User: The target is thymidine kinase from Amsacta moorei entomopoxvirus: MSIELIIGPMFSGKTTELMRKINRYILSNQKCVIITHNIDNRFINKNIINHDGNILNKEYLYIKTNNLINEINIVDNYDIIGIDECQFFEENDLEQFCDKMANNKKKVIVAGLNCDFNRNIFNSISKLIPKVEKIKKLQAICQFCYKDASFTIKKHNKNQIIEIGGQDLYVPVCRLCYNNSY
The starting design is a 67-residue minibinder: MVKVKFKEEAKKFIQFEVEDENGNKALLIIDKKTKNIVKYEKEPGFDLGAYDFYFDPKTKKLFVKKK

Co-folded model of the target and the binder:
Amino acid sequence: MSIELIIGPMFSGKTTELMRKINRYILSNQKCVIITHNIDNRFINKNIINHDGNILNKEYLYIKTNNLINEINIVDNYDIIGIDECQFFEENDLEQFCDKMANNKKKVIVAGLNCDFNRNIFNSISKLIPKVEKIKKLQAICQFCYKDASFTIKKHNKNQIIEIGGQDLYVPVCRLCYNNSY
Amino acid sequence: MVKVKFKEEAKKFIQFEVEDENGNKALLIIDKKTKNIVKYEKEPGFDLGAYDFYFDPKTKKLFVKKK
């Protein structure tokens, strides 16, 4: 079947887009599984929380794991595989799992943070890219100019700028505002 | 005083929970190589920007200092 990759900065809605696609397959009576890494503990436990707060575990299987390859036997019973926060998986594990599942007639939809705050790509993303059929790069809203934001910065308190919304350490920014921060 | 609790560790990442003096919490996932926070979730009252975070990869401890 195929692999689709959803990437973007923090606050770009990657998880929401992943769940939007998965929900359409659920409505079309396809068997869906969603996988996250064990490191990804959240305050709202165990569920991929959508915009309305519904927990729909009856409609898909949810797996937390340290190693995707180890889950192949369970996942083989499913048609559609979603992976959230994929940057947490080892690059060989992610790439080999996704390629093997797509070669076995599965639709694989992968969401993750593509780069760090210095715009260095995560190895898991870079190794996966050559094997995907579609990449969707989402944008957030720039904190400073409100145009489309493709990057995330860590606010530098050494600049001593009085910050609007000063509780947030990391903000989405456009290219111009990214360059003005460094 | 901020309280720090270890939560989980992966090969390249480590997670901590931090709690401010008002009881507001944040969950931080840190890249052990770069020492940067790569994902966080916080309660609305937690002012993440009020603190400097220092991850020591040798001890695997997170130190927190108010700015």
């Amino acid at each position: 079947m195929s692999i689709e990759l959803i990437i973007g900065p923090m606050f770009s809605g990657k998880t929401t887009e992943l769940m939007r696609k998965i929900n359409r397959y659920i409505l079309s009576n396809q068997k869906c599984v969603i996988i996250t890494h064990n490191i990804d503990n959240r305050f709202i436990n165990k569920n991929i929380i959508n915009h309305d707060g519904n927990i729909l575990n009856k409609e898909y299987l949810y797996i937390k794991t340290n190693n995707l390859i180890n889950e192949i036997n369970i996942v083989d019973n499913y048609d559609i595989i979603g992976i959230d926060e994929c940057q947490f998986f080892e690059e060989n594990d992610l790439e080999q799992f996704c390629d093997k599942m797509a070669n076995n007639k599965k639709k694989v939809i992968v969401a993750g943070l593509n780069c760090d705050f210095n715009r260095n790509i995560f190895n898991s993303i870079s190794k996966l890219i050559p094997k995907v059929e579609k990449i969707k790069k989402l944008q957030a809203i720039c904190q400073f100019c409100y145009k489309d934001a493709s990057f995330t910065i860590k606010k530098h308190n050494k600049n001593q700028i009085i910050e609007i919304g000063g509780q947030d350490l990391y903000v989405p920014v456009c290219r111009l505002c990214y360059n003005n921060s460094y | 005083m901020v309280k720090v609790k270890f939560k989980e560790e992966a090969k390249k990442f480590i997670q901590f929970e931090v709690e401010d003096e008002n009881g507001n919490k944040a969950l931080l996932i840190i890249d052990k190589k770069t020492k940067n926070i790569v994902k966080y979730e916080k309660e609305p009252g937690f002012d993440l920007g009020a603190y400097d975070f220092y991850f020591d990869p040798k001890t695997k401890k997170l130190f927190v200092k108010k700015k």
Where does it sit?

Model: It covers a site made mostly of loops. Binder F13, L27, I29 and V38 meet a hydrophobic surface formed by target I39, F43, F88 and F122. Binder lysines pair with target D40, E85 and E91, and a binder loop runs along the backbone of target Q167. Every structure and effect described here comes from a computed prediction of the interface, not from measurement.

User: Does F13->Y/K39->Q/K42->Y weaken or strengthen predicted binding?

Model: Binder F13 rests against target Q87, F88 and F122, binder K39 forms salt bridges with target D40 and E85, and binder K42 only grazes the site. Predicted binding holds steady, so the start remains the working design. The new Y13 hydrogen-bonds to the backbone of target Q87, Q39 to target E85, and Y42 to target D168. These bonds may offset the lost salt bridges.

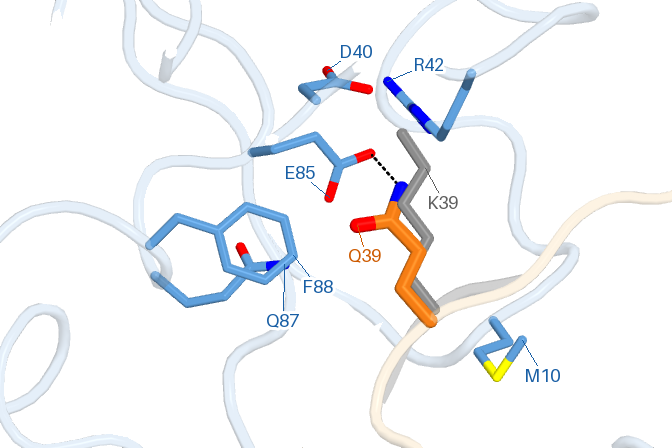
Binder K39->Q near target D40, R42, E85 and F88, with the old side chain gray, the new one orange and target residues blue. Only one of the repeated predictions is pictured each time, with dashes for its possible hydrogen bonds; only those that persist from model to model count as bonds in the text.

User: Is F13->M/G49->T something I'd regret ordering?

Model: Binder F13 lies against target F88 and F122, while binder G49 shares a backbone hydrogen bond with target Q167. You probably would: predicted binding gets worse, and the variant is dropped. No reliable pose emerges. Losing either an aromatic ring or glycine's backbone freedom could be responsible.

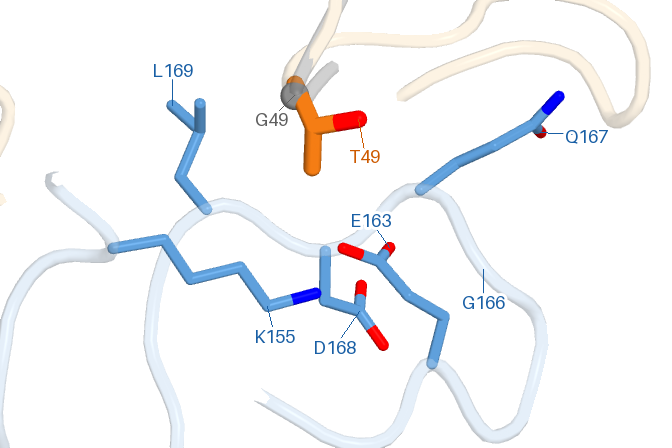
Binder G49->T beside target E163, G166 and Q167.

User: In which direction does K11->H push modelled binding?

Model: Binder K11 sits in a loop against target E90. The prediction moves downward, so lysine stays. Histidine's placement is uncertain, but it is shorter and mostly uncharged, which may suit this acidic edge less well.

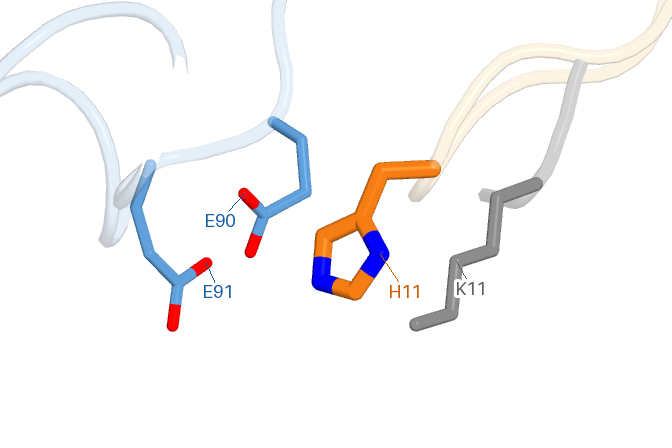
Binder K11->H near target E90 and E91.

User: Is the Q15->A variant predicted to bind more tightly than the working design?

Model: Binder Q15, on the second strand, hydrogen-bonds to both the backbone and side chain of target N41. No, binding is predicted to be weaker, and glutamine is kept. The pose is too uncertain to read, though alanine's methyl group cannot make those bonds and probably offers little packing in exchange.

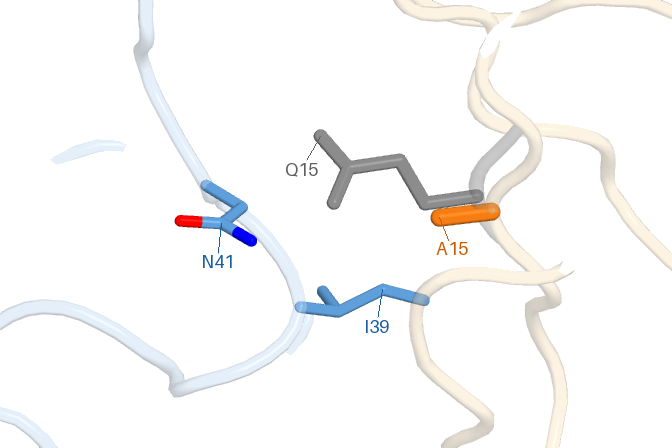
Binder Q15->A beside target I39 and N41.

User: Rate E9->D/L27->T/G49->D as a modification to computed binding.

Model: Binder E9 skims target I39, binder L27 leans on target R42 and F43, and binder G49 bonds to the backbone of target Q167. Most likely very harmful, according to the prediction, so none is adopted. With no dependable pose, the cause is open. Threonine may cover target F43 poorly, or aspartate may strain the binder loop.

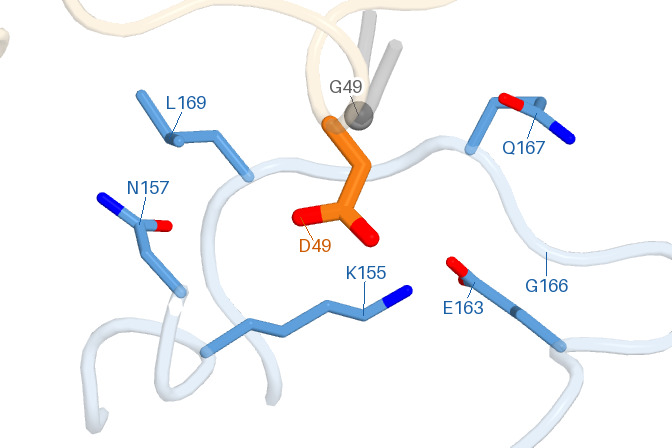
Binder G49->D near target K155, E163, G166 and Q167.

User: Is F13->M alone expected to weaken or strengthen binding?

Model: Binder F13 reaches from the second strand to target Q87, F88 and F122. The change weakens predicted binding, so phenylalanine stays. Methionine's contacts cannot be assigned reliably. Since tyrosine is tolerated in the first variant, a flat ring seems to suit these target aromatics better than a flexible chain does.

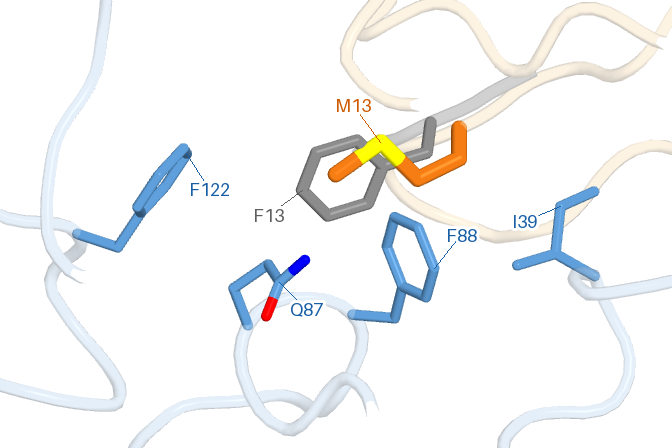
Binder F13->M among target I39, Q87, F88 and F122.

User: Would I regret ordering N36->I/K42->S/P44->E?

Model: Binder N36, in a loop, touches target F117, while binder K42 and P44 make only glancing contacts, including with target Q167. No, predicted binding improves, and this becomes the working design. The new I36 lies against target D116 and F117, while binder S42 and E44 stay marginal. Binder Y40 gains a hydrogen bond to target D168, and binder I37 shifts its packing from target Y170 to L169. A nonpolar partner for target F117 plausibly helps, but no single change can take the credit.

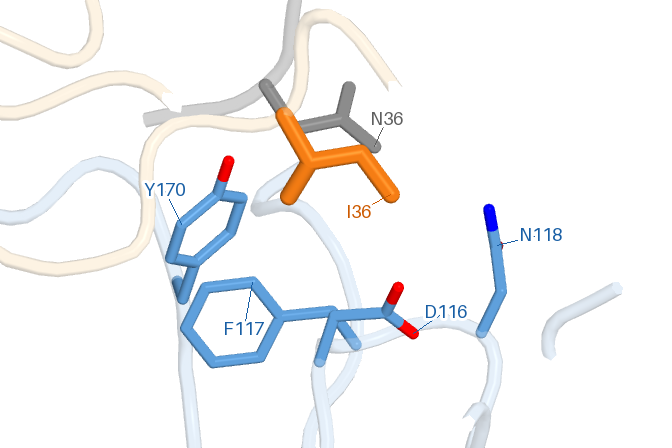
Binder N36->I beside target D116, F117, N118 and Y170.

User: Which way does F6->K push modelled binding?

Model: Binder F6, on the first strand, has no lasting contact with the target. Predicted binding goes upward, so K6 joins the working design. The lysine finds no steady partner either, and binder A10 loses its contact with target I39. The contacts don't explain this gain.

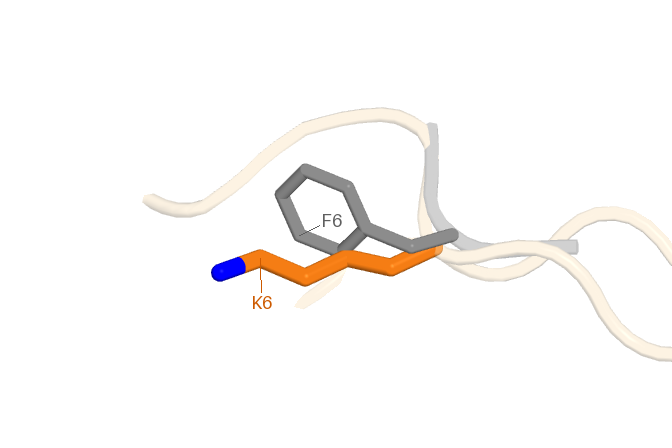
Binder F6->K, with no target residue close enough to draw.

User: Is the V38->M/G49->T variant expected to bind more tightly than the working design?

Model: Binder V38, on the fourth strand, nestles against target F88 and F122, and binder G49 now just brushes target Q167. No, modelled binding is far weaker, and both changes are discarded. The new M38 keeps valine's partners, and T49 hydrogen-bonds to target E163 and the backbone of target G166. However, binder F13 loses target Q87 and F122, and binder I36 loses target D116. The larger side chains may shift the binder off its hydrophobic seat, costing more than the new bonds return.

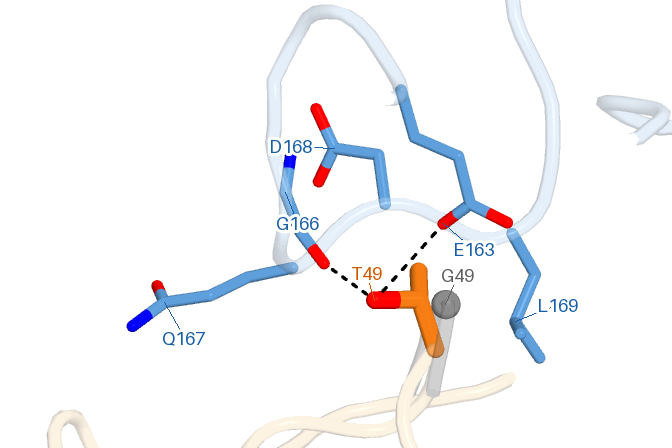
Binder G49->T near target E163, G166, Q167 and L169.

User: How would you rate K12->D/Q15->L/L27->Y?

Model: Binder K12 forms a salt bridge with target E91, binder Q15 hydrogen-bonds to target I39 and N41, and binder L27 contacts target R42 and F43. Most likely neutral for predicted binding, so the working design stands. The new D12 faces a like charge in target E91, but binder K11 now pairs with target E90 and E91. Binder L15 and Y27 both meet target R42 and F43, and the leucine also touches target I39. Added packing and the neighboring lysine may compensate for the lost polar bonds.

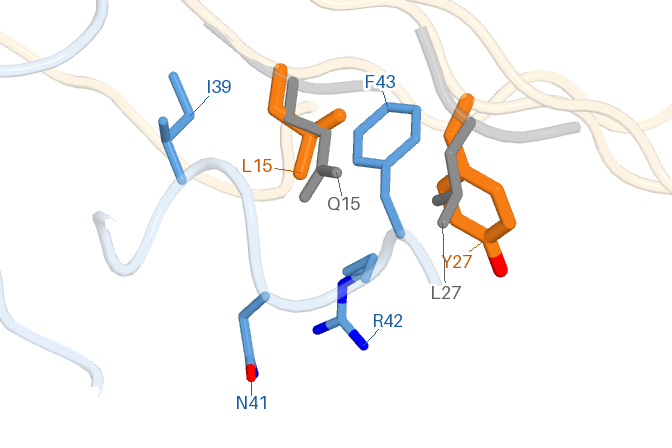
Binder Q15->L/L27->Y against target I39, N41, R42 and F43.

User: Does K6->I/E44->P weaken or strengthen computed binding?

Model: Neither binder K6 nor binder E44 touches the target consistently. The pair strengthens predicted binding and is carried forward. The new I6 still has no steady contact, and the restored P44 only grazes target Q167. Elsewhere, binder K7 gains contact with target N41, and binder K12 with target E90. Isoleucine favors strands and proline stiffens loops, so the benefit may come indirectly through the binder's shape.

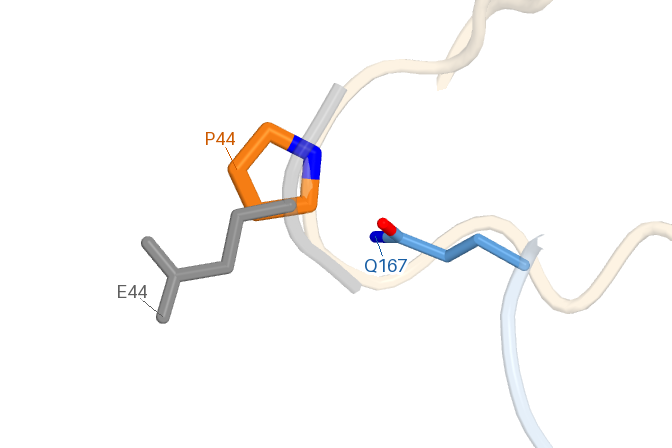
Binder E44->P near target Q167.

User: Is K7->V/K12->Y/I36->R an order I'd regret?

Model: Binder K7 touches target N41, binder K12 engages target E90 and E91, and binder I36 covers target D116 and F117. Probably, as predicted binding gets much worse, and the variant is set aside. The new V7 hardly reaches target N41, and Y12 has a hydrogen bond to target E91 in place of the salt bridge. Binder R36 keeps target F117 and bonds to target N118, while binder K11 loses target E90. A looser hold on the acidic edge may contribute, though the three changes can't be separated.

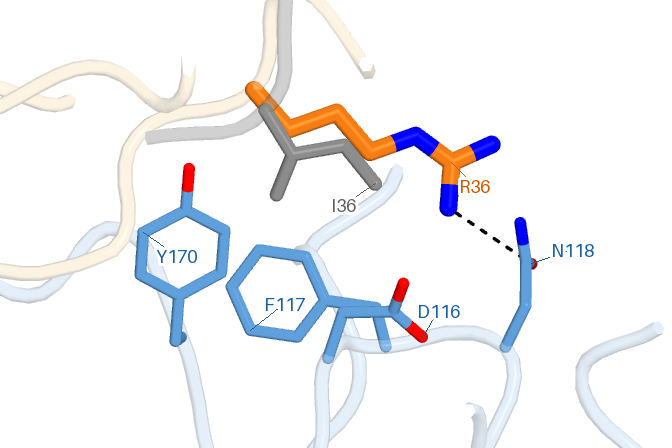
Binder I36->R beside target D116, F117 and N118.

User: In which direction is Q15->A/K39->E expected to move binding?

Model: Binder Q15 bonds to target I39 and N41. Binder K39 bridges target D40 and E85, close to the positive target R42. Predicted binding moves downward, so neither change is kept. The new A15 touches target I39 without the hydrogen bonds, while E39 pairs with target R42 but sits near the negative target E85. Alanine already hurts by itself in an earlier variant, so the charge reversal's share is unclear.

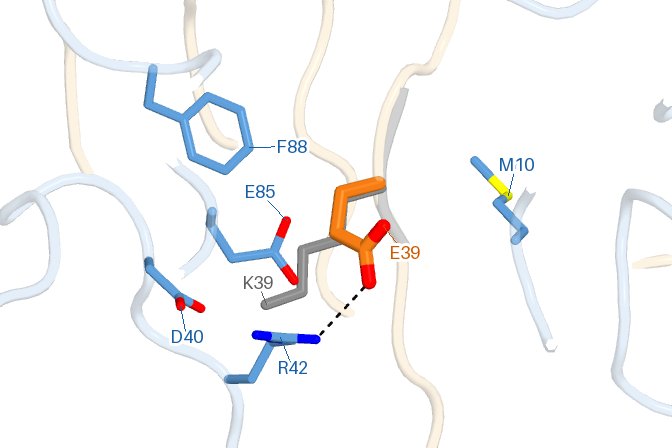
Binder K39->E among target D40, R42, E85 and F88.

User: Is L27->V/I29->W/V38->N predicted to give tighter binding than the working design?

Model: Binder L27 meets target R42 and F43, binder I29 meets target I39 and F88, and binder V38 meets target F88 and F122. No, binding is expected to be far weaker, and the working design is unchanged. There is no trustworthy pose. Shrinking one side chain, enlarging another and making a third polar probably spoils the central hydrophobic fit.

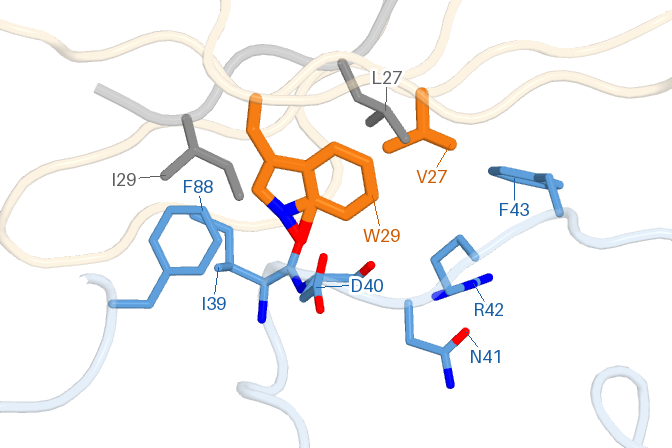
Binder L27->V/I29->W near target I39, R42, F43 and F88.

User: Rate V38->I for its effect on modelled binding.

Model: Binder V38 sits against target F88 and F122. Most likely neutral, by the prediction, so valine remains. Isoleucine keeps both partners, suggesting room for one more carbon. Elsewhere, binder L48 gains a backbone bond with target G166, while binder F53 loses its contact with target L169.

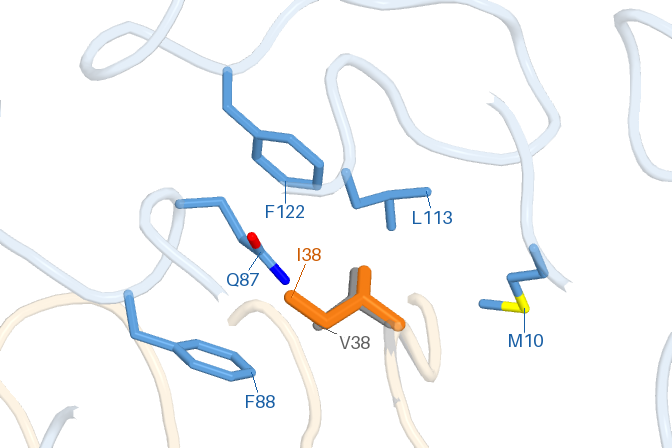
Binder V38->I beside target F88, L113 and F122.

User: Does K11->Y/A26->M/D47->Y weaken or strengthen computed binding?

Model: Binder K11 rests on target E90, binder A26 skims target F43, and binder D47 hydrogen-bonds to the backbone of target G166. The variant weakens predicted binding sharply and is not adopted. The new Y11 scarcely reaches target E90, M26 touches target L169, and Y47 bonds to the backbone of target E163. Binder K7, K12 and K39 lose packing against target N41, E90 and D40, respectively. Removing binder K11 may again be costly, but the other two bulky replacements could also displace the binder.

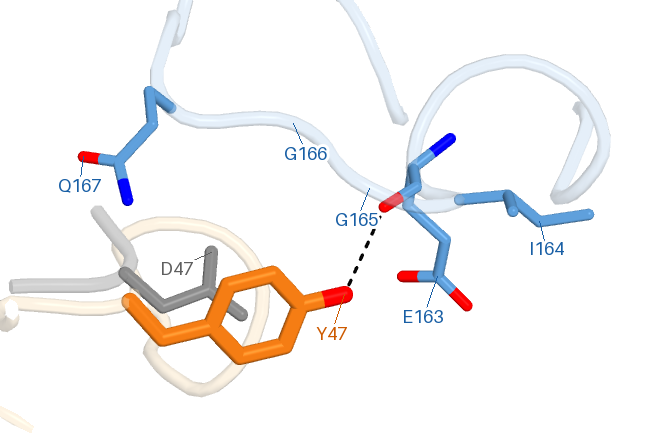
Binder D47->Y along target E163, G165, G166 and Q167.

User: Which design comes out best overall?

Model: It is the working design, carrying F6->I/N36->I/K42->S relative to the start: MVKVKIKEEAKKFIQFEVEDENGNKALLIIDKKTKIIVKYESEPGFDLGAYDFYFDPKTKKLFVKKK
Its predicted binding is far better than the starting design's, with moderate confidence in the modelled interface.

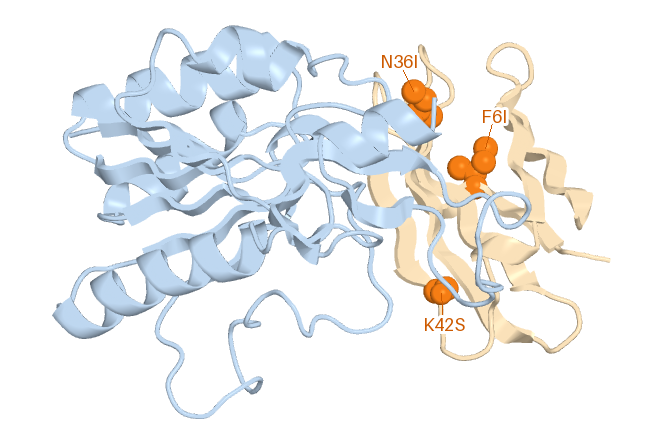
The final complex, with the target pale blue, the binder pale orange and side chains that differ from the start as orange spheres.

User: What does this target want from a binder?

Model: The predictions favor a closely fitted hydrophobic center. That means an aromatic ring at binder position 13 and medium-sized nonpolar side chains at 29 and 38, facing target I39, F88 and F122. Binder position 27 covers target F43 with leucine, or possibly tyrosine. The best design also sets binder I36 against target F117, and binder Y40 along target D168 to Y170.

Around that center, they favor binder K11 and K12 near target E90 and E91, binder Q15 bonding to target N41, and binder K39 pairing with target D40 and E85. Replacements at binder 12, 15 and 39 can be tolerated in combinations that supply other contacts.

The clearest changes to avoid in the binder are F13->M, K11->H and Q15->A, each of which lowers predicted binding alone. Replacing binder G49 or reshaping several central side chains at once also looks risky, although that evidence comes only from combined changes.